The starting design is a nanobody that sets all three CDR loops against a largely helical face of its target, a gibberellin regulated protein from Pentapetalae.

The target sequence is: MAVVELSIAGGEGSVPIAECPSACSVRCSATHHRGQCMDVCIDCCGKCLCVPSGTIGHKDECPCYRDMKTKEGLPKCP

The starting nanobody is: EVQLQASGGGLVQAGGSLRLSCAASRSISSFFAPGWYRQAPGKQRELVASITIYDVIQYPDSVKGRFAISRDNAENTVYLQMNSLKPEDTAVYYCNTVTKSGREFWGQGTQVTVSS

In silico complex, binder last:
Amino acid sequence: MAVVELSIAGGEGSVPIAECPSACSVRCSATHHRGQCMDVCIDCCGKCLCVPSGTIGHKDECPCYRDMKTKEGLPKCP
Amino acid sequence: EVQLQASGGGLVQAGGSLRLSCAASRSISSFFAPGWYRQAPGKQRELVASITIYDVIQYPDSVKGRFAISRDNAENTVYLQMNSLKPEDTAVYYCNTVTKSGREFWGQGTQVTVSS
Repeated sequence: MAVVELSIAGGEGSVPIAECPSACSVRCSATHHRGQCMDVCIDCCGKCLCVPSGTIGHKDECPCYRDMKTKEGLPKCP
Repeated sequence: EVQLQASGGGLVQAGGSLRLSCAASRSISSFFAPGWYRQAPGKQRELVASITIYDVIQYPDSVKGRFAISRDNAENTVYLQMNSLKPEDTAVYYCNTVTKSGREFWGQGTQVTVSS
């Protein structure tokens, strides 16, 4: 599937770099570990330029974000 | 608390090149996303180039392939190499940076004028 405008909210490269903190603020707004969520989300956004829509799920919008793993092989990005 | 100083602007003929420099008063290695923006009279300020602390780079289509952002952490300086300049690139160029918390710092602009 070619990249289309319908994935703007979470498509690869769709997040302007300077907006990573704002996009992550939305993504992390429902977690009880917001500080940790923000730290990891911003790291992932700075590498993928994409944050999935909503506060949970939708990771197929951002394959780079979805597939990023910790050193231990666990999913990294919230 | 952070001061940014942009320099390197000037008058250049179409097809020419310029390199802009943005010197920071503190270490740029702690910045999340240094960048360059430009604004022509009567127009909105627009992104020209941005780079993350992970060296992921973003350009708008209007400059892609012609402009290159880079940074030198040892010199606390961010550069914008502008090649194949067009009259449409005439603007005041500003450097900025954004922290991980979303706080923005802006430098004073440097004028770039491209004559036909």

Numbering runs sequentially along each chain, without an antibody scheme. From CDR1, Phe32 lies in a hydrophobic patch formed by the target's Ile17, Cys20, Pro21, Ile42 and Gly46, with Ala33 also against Ile17. CDR2 gathers around that isoleucine and extends to the target's Asp43, Lys47 and Leu49, while its Thr52 and Gln58 hydrogen-bond to the target's backbone. From CDR3, Val98 meets the target's Ala18 and Lys100 meets Ile42. All structures here are models, and every effect on binding is predicted from them rather than measured.

Round 1 makes the mutations I51F and I57L in CDR2, where both isoleucines only graze the target's Ile17. Computed binding goes down. The model cannot place the variant reliably, and such faint original contacts do not explain the loss. The starting design remains the incumbent.

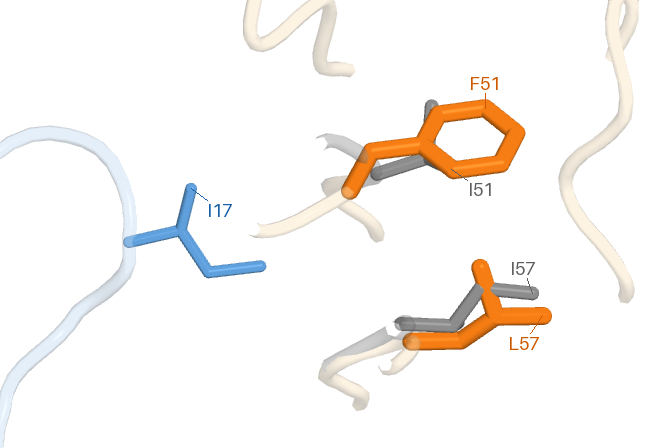
I51F and I57L beside the target's Ile17, overlaid on the earlier pose, with old side chains gray, new ones orange and target residues blue. Throughout, dashed lines are the polar contacts of just the one model drawn; the text goes by what most predictions agree on, which may be fewer bonds.

Round 2 pairs V56A with G102Y. Val56 rests against the target's Lys47 and Leu49, while Gly102 just brushes Pro21. By the model, this variant is less likely to bind, and it is dropped. Its pose is uncertain. Alanine may give up useful hydrophobic contact, or tyrosine may crowd a turn that needs glycine's flexibility.

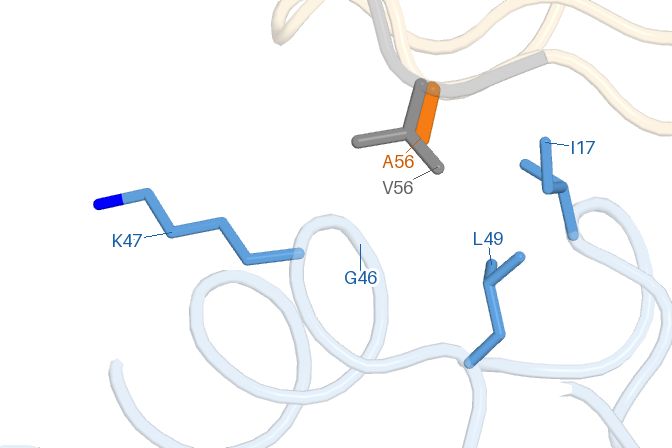
V56A with the target's Ile17, Gly46, Lys47 and Leu49.

Round 3 tries Q58N and G102F. Gln58 hydrogen-bonds to the backbone of the target's Val15 and Ile17 and lies against Pro16, Ile17 and Leu49; Gly102 skims Pro21. Computed binding falls, so the incumbent stays. No dependable pose emerges. Asparagine keeps the amide but, one carbon shorter, may not reach the backbone, and a ring replacing the glycine is again a possible culprit.

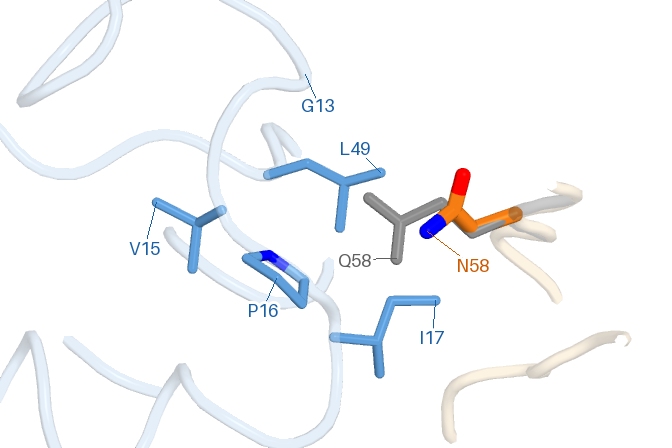
Q58N on the earlier pose, near the target's Val15, Pro16, Ile17 and Leu49.

Round 4 changes CDR3 with V98M and S101R. Val98 contacts the target's Ala18, and Ser101 has only a glancing contact with Pro21. Computed binding goes up, and this becomes the incumbent. Met98 spans Ala18 and Pro21, while Arg101 lies along Met38 and forms a salt bridge with Asp39. The binder's Lys100 also gains a salt bridge to Asp43, although Phe32 loses its contact with Ile17. Longer side chains and charge pairing with the acidic helix probably outweigh that loss, but the two mutations' shares cannot be separated.

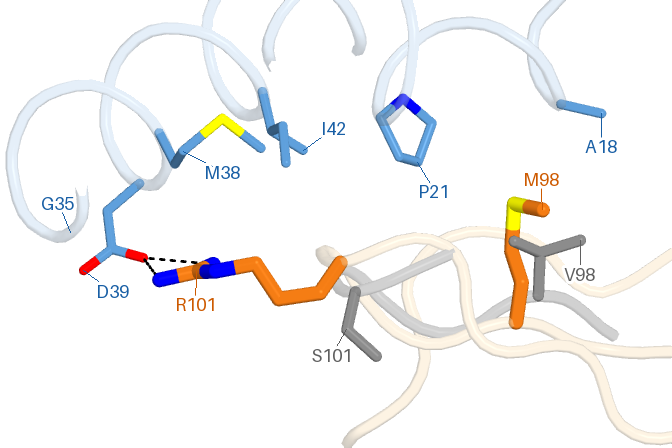
V98M and S101R with the target's Ala18, Pro21, Met38 and Asp39.

Round 5 introduces F32R and T99E. Phe32 sits against the target's Cys20, Ile42 and Gly46, and Thr99 is at the fringe of Pro21. The variant is much less likely to bind, by the model, and is set aside. It has no well-defined position on the target. Burying arginine in a nonpolar patch is probably costly, and glutamate adds negative charge to a loop that faces aspartates.

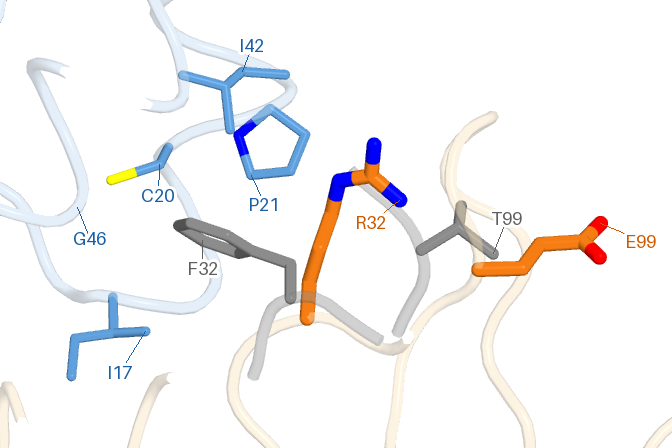
F32R and T99E on the earlier pose, with the target's Cys20, Pro21, Ile42 and Gly46.

Round 6 combines F32K with V56Y, replacing the ring against the target's Cys20, Ile42 and Gly46 and the valine beside Lys47 and Leu49. Computed binding drops steeply, leaving the incumbent in place. The model settles on no arrangement. Lysine would bring the same buried charge as arginine, and tyrosine may be too large for the valine's place.

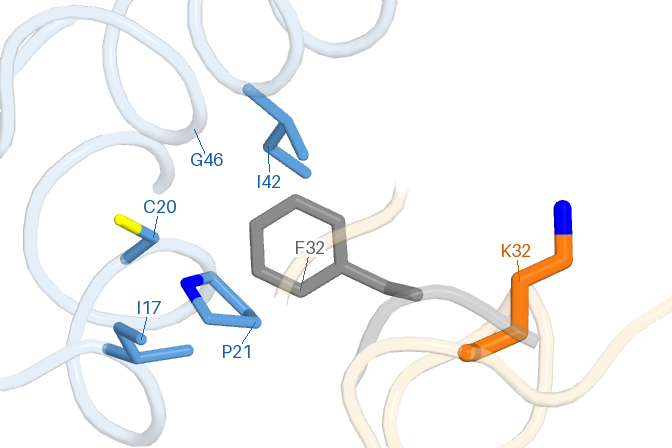
F32K on the earlier pose, among the target's Ile17, Cys20, Ile42 and Gly46.

Round 7 tests F32M and Q58I. Phe32 occupies its hydrophobic patch, and Gln58 bonds to the backbone of the target's Val15 and Ile17. The model rates this variant less likely to bind, and it is not kept. Its placement is unreliable. Methionine is nonpolar but lacks the ring's broad, rigid face, and isoleucine's side chain cannot hydrogen-bond; either could account for the decline.

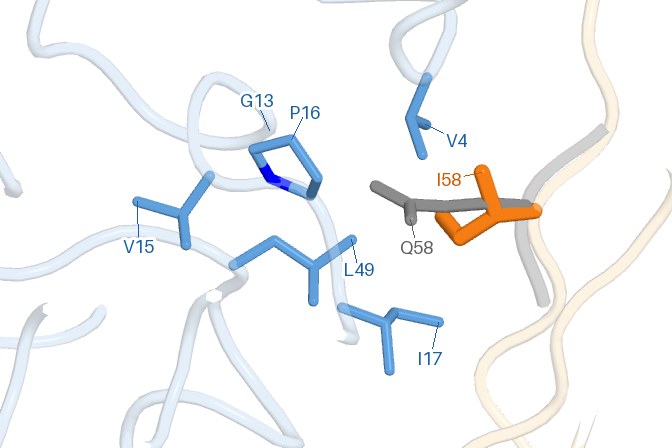
Q58I on the earlier pose, near the target's Val15, Pro16, Ile17 and Leu49.

Round 8 brings in S50W and K100W. Ser50 lightly touches the target's Ile17, while Lys100 lies against Ile42 and pairs with Asp43. There is a large fall in computed binding, and the incumbent stands. The pose is unresolved. Tryptophan cannot make the lysine's salt bridge, and two bulky rings may hold the surfaces apart.

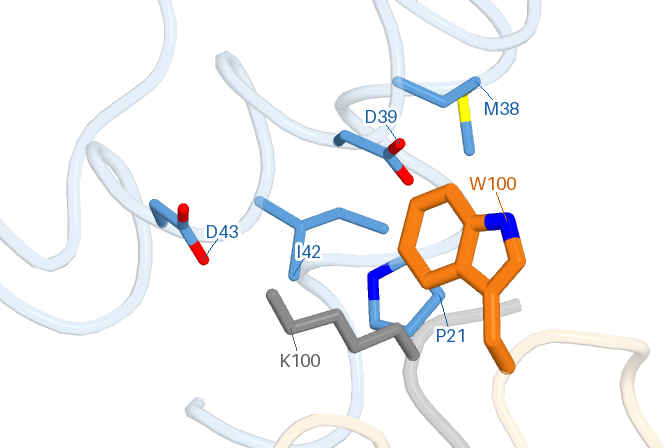
K100W on the earlier pose, facing the target's Asp39, Ile42 and Asp43.

Round 9 makes S50Q and T52N in CDR2. Ser50 is marginal to the target's Ile17, while Thr52 contacts Ile17 and Gly46 and hydrogen-bonds to the glycine's backbone. By the model, the variant is more likely to bind, and it takes over as the incumbent. Gln50 now rests properly against Ile17. Asn52 keeps the Ile17 contact and the backbone bond, though it no longer nestles against Gly46. Over in CDR3, Arg101 gains a hydrogen bond to the backbone of the target's Gly35. Glutamine's reach plausibly fills a gap, and the pair may seat the whole binder better.

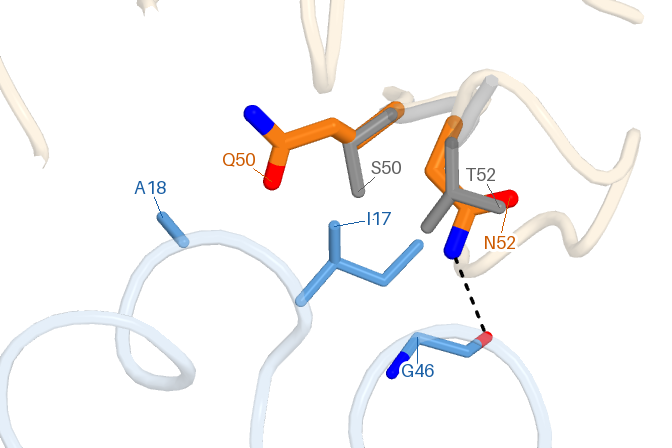
S50Q and T52N with the target's Ile17, Ala18 and Gly46.

Round 10 tries A33L and K100S. Ala33 by now only skims the target's Ile17, and Lys100 still engages Ile42 and Asp43. Computed binding goes down sharply, and neither mutation is kept. The model gives no trustworthy pose. Serine, like tryptophan, removes the charge at position 100, suggesting that the salt bridge matters, though leucine could also crowd Ile17.

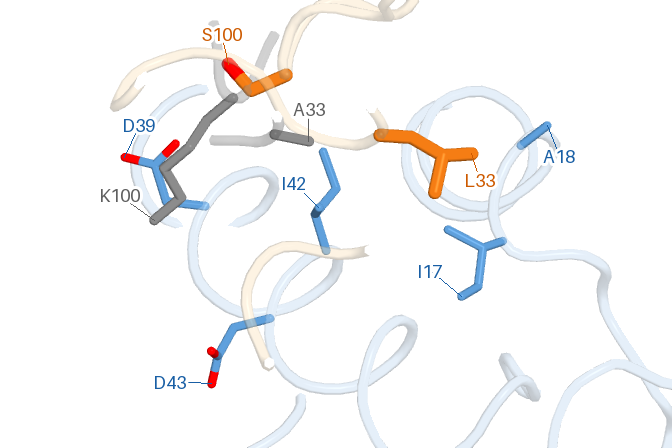
A33L and K100S with the target's Ile17, Ala18, Ile42 and Asp43.

Round 11 restores two starting residues with N52T and R101S. Asn52 contacts the target's Ile17 and bonds to the Gly46 backbone; Arg101 engages Gly35, Met38 and Asp39. This variant is far less likely to bind, by the model, so the incumbent holds. Thr52 still meets Ile17 but lacks the backbone bond, and Ser101 merely grazes Pro21. Since threonine made that bond in earlier designs, losing arginine's hold on the helix is the likelier main cause, although the round does not isolate it.

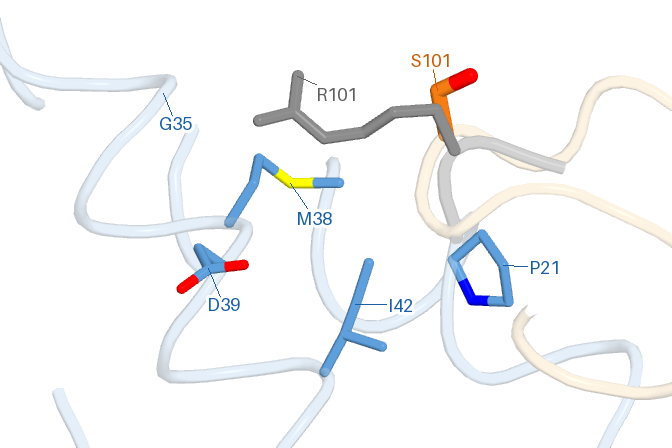
R101S with the target's Pro21, Gly35, Met38 and Asp39.

Round 12 takes the same positions to N52L and R101N, exchanging the residue bonded to the target's Gly46 and the one paired with Asp39. Computed binding falls a long way, and the variant is discarded. Its pose is uncertain. Leucine has no polar group to offer the backbone, and asparagine has neither arginine's length nor its charge.

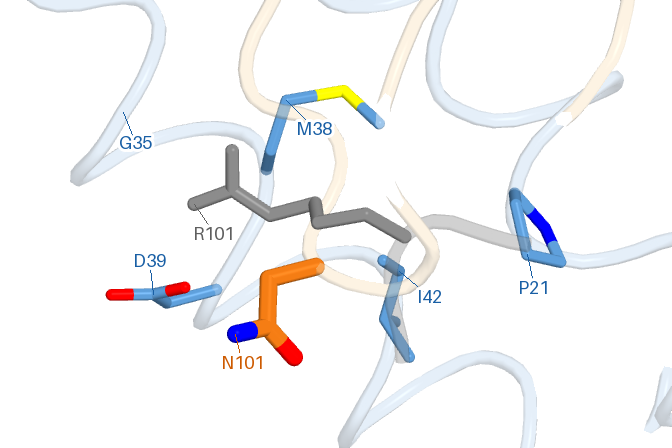
R101N near the target's Gly35, Met38, Asp39 and Ile42.

Round 13 pairs I57Y with R101F. Ile57 makes slight contact with the target's Ile17, while Arg101 reaches Gly35, Met38 and Asp39. The model finds binding much less likely, and the incumbent is unchanged. The variant cannot be positioned with any assurance. Phenylalanine might suit Met38, but it cannot replace the polar bonds to Gly35 and Asp39. What the tyrosine contributes is unclear.

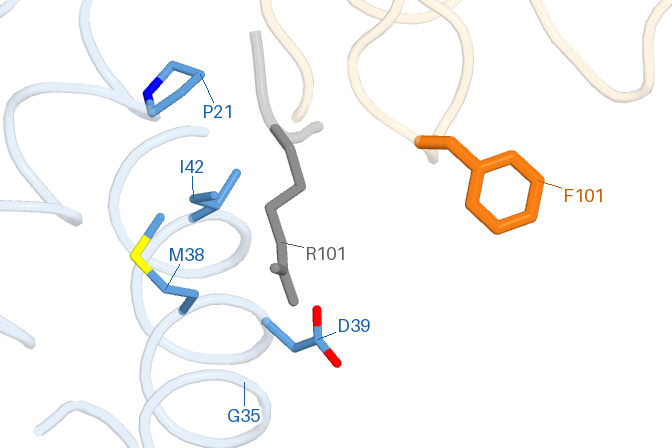
R101F on the earlier pose, with the target's Gly35, Met38 and Asp39.

Round 14 combines Y54L with R101L. Tyr54 lies across the target's Asp43, Gly46 and Lys47 and hydrogen-bonds to Asp43; Arg101 pairs with Asp39. Computed binding goes down heavily, and both mutations are left behind. No reliable arrangement is found. Leucine may cover the helix around Gly46 less well than a flat ring, and at position 101 it forfeits the salt bridge.

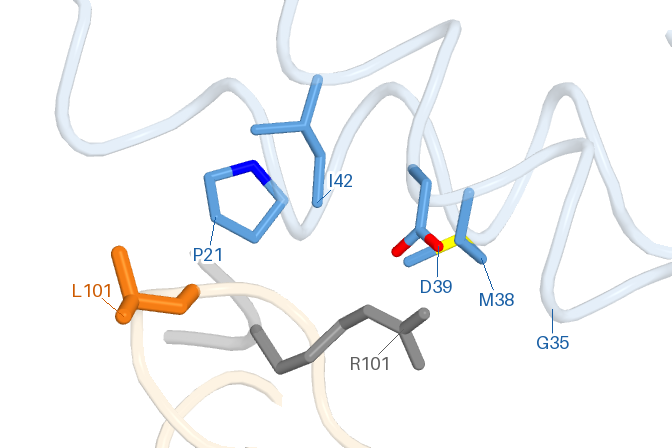
R101L beside the target's Gly35, Met38 and Asp39.

Round 15 tests Y54V with R101F, again replacing the ring over the target's Gly46 and the arginine at Asp39. By the model, the variant is far less likely to bind, and the incumbent stays. The pose is again undetermined. Valine offers still less surface than leucine, but every replacement of Arg101 has accompanied a large loss, so this says little about position 54 alone.

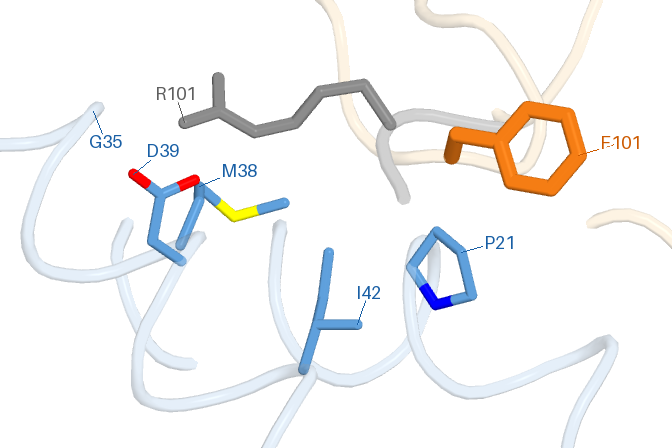
R101F near the target's Pro21, Met38, Asp39 and Ile42.

Round 16 makes Y54F and E104Q. Tyr54 covers the target's Asp43, Gly46 and Lys47 with its hydroxyl bonded to Asp43, while Glu104 has no lasting contact with the target. Computed binding rises, making this the new incumbent. Phe54 keeps the ring contacts without the hydrogen bond, so the hydroxyl appears dispensable. Gln104 also stays clear of the target. The contacts do not explain the gain, though removing a negative charge from CDR3 could ease its approach to the aspartates.

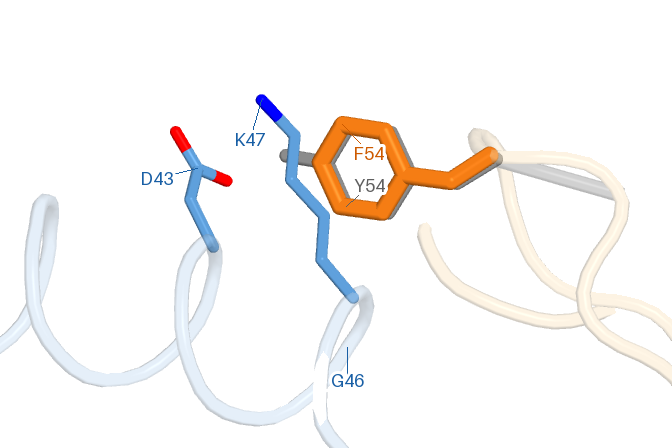
Y54F with the target's Asp43, Gly46 and Lys47.

Round 17 tries Q50S and I51K. Gln50 leans on the target's Ile17, whereas Ile51 makes no consistent contact. Computed binding drops markedly, and the variant is rejected. The model cannot fix its pose. Serine probably weakens the Ile17 contact, but earlier designs tolerated it. Position 51 usually faces into a nanobody's fold, so lysine there may unsettle CDR2.

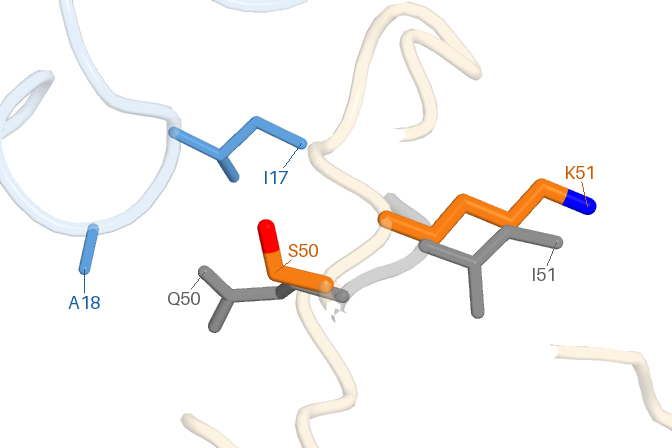
Q50S and I51K on the earlier pose, beside the target's Ile17 and Ala18.

The best design overall is the one from round 16, carrying S50Q, T52N, Y54F, V98M, S101R and E104Q. By the model, it is far more likely to bind than the start, and its interface is predicted with confidence.

Its sequence is: EVQLQASGGGLVQAGGSLRLSCAASRSISSFFAPGWYRQAPGKQRELVAQINIFDVIQYPDSVKGRFAISRDNAENTVYLQMNSLKPEDTAVYYCNTMTKRGRQFWGQGTQVTVSS

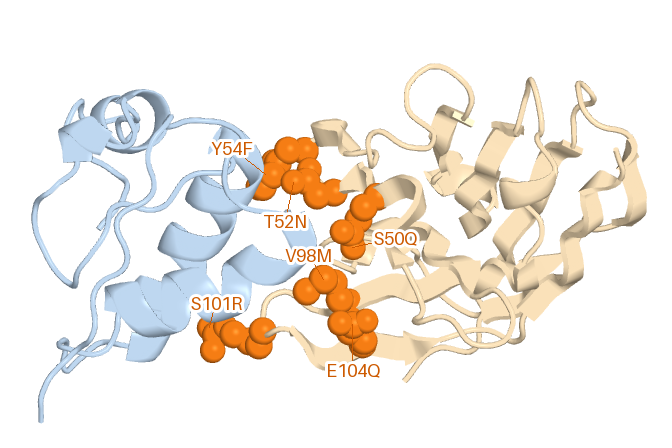
The whole final complex, with the target pale blue, the binder pale orange and the side chains that differ from the start as orange spheres.

For this target, the predictions favor a binder that covers the hydrophobic surface and brings positive charge to the acidic helix beside it. The nonpolar contacts come from the binder's Phe32 against Cys20, Ile42 and Gly46, a ring at position 54 over Asp43, Gly46 and Lys47, Val56 against Leu49, and Met98 across Ala18 and Pro21. Around the target's Ile17, the favored side chains are amides of suitable length: Gln50 against the isoleucine itself, Asn52 bonding to the Gly46 backbone, and Gln58 bonding to the backbone of Val15 and Ile17. The acidic helix calls for long, basic side chains, with the binder's Lys100 paired to Asp43 and Arg101 to Asp39.

The same predictions argue against neutralizing position 100 or 101, putting charge at 32 or 51, shortening Gln58 or making it nonpolar, and forcing large rings into 50, 56 or 102. Because the mutations came in pairs, these preferences are inferences, and the most consistently supported are to keep Arg101 and Phe32.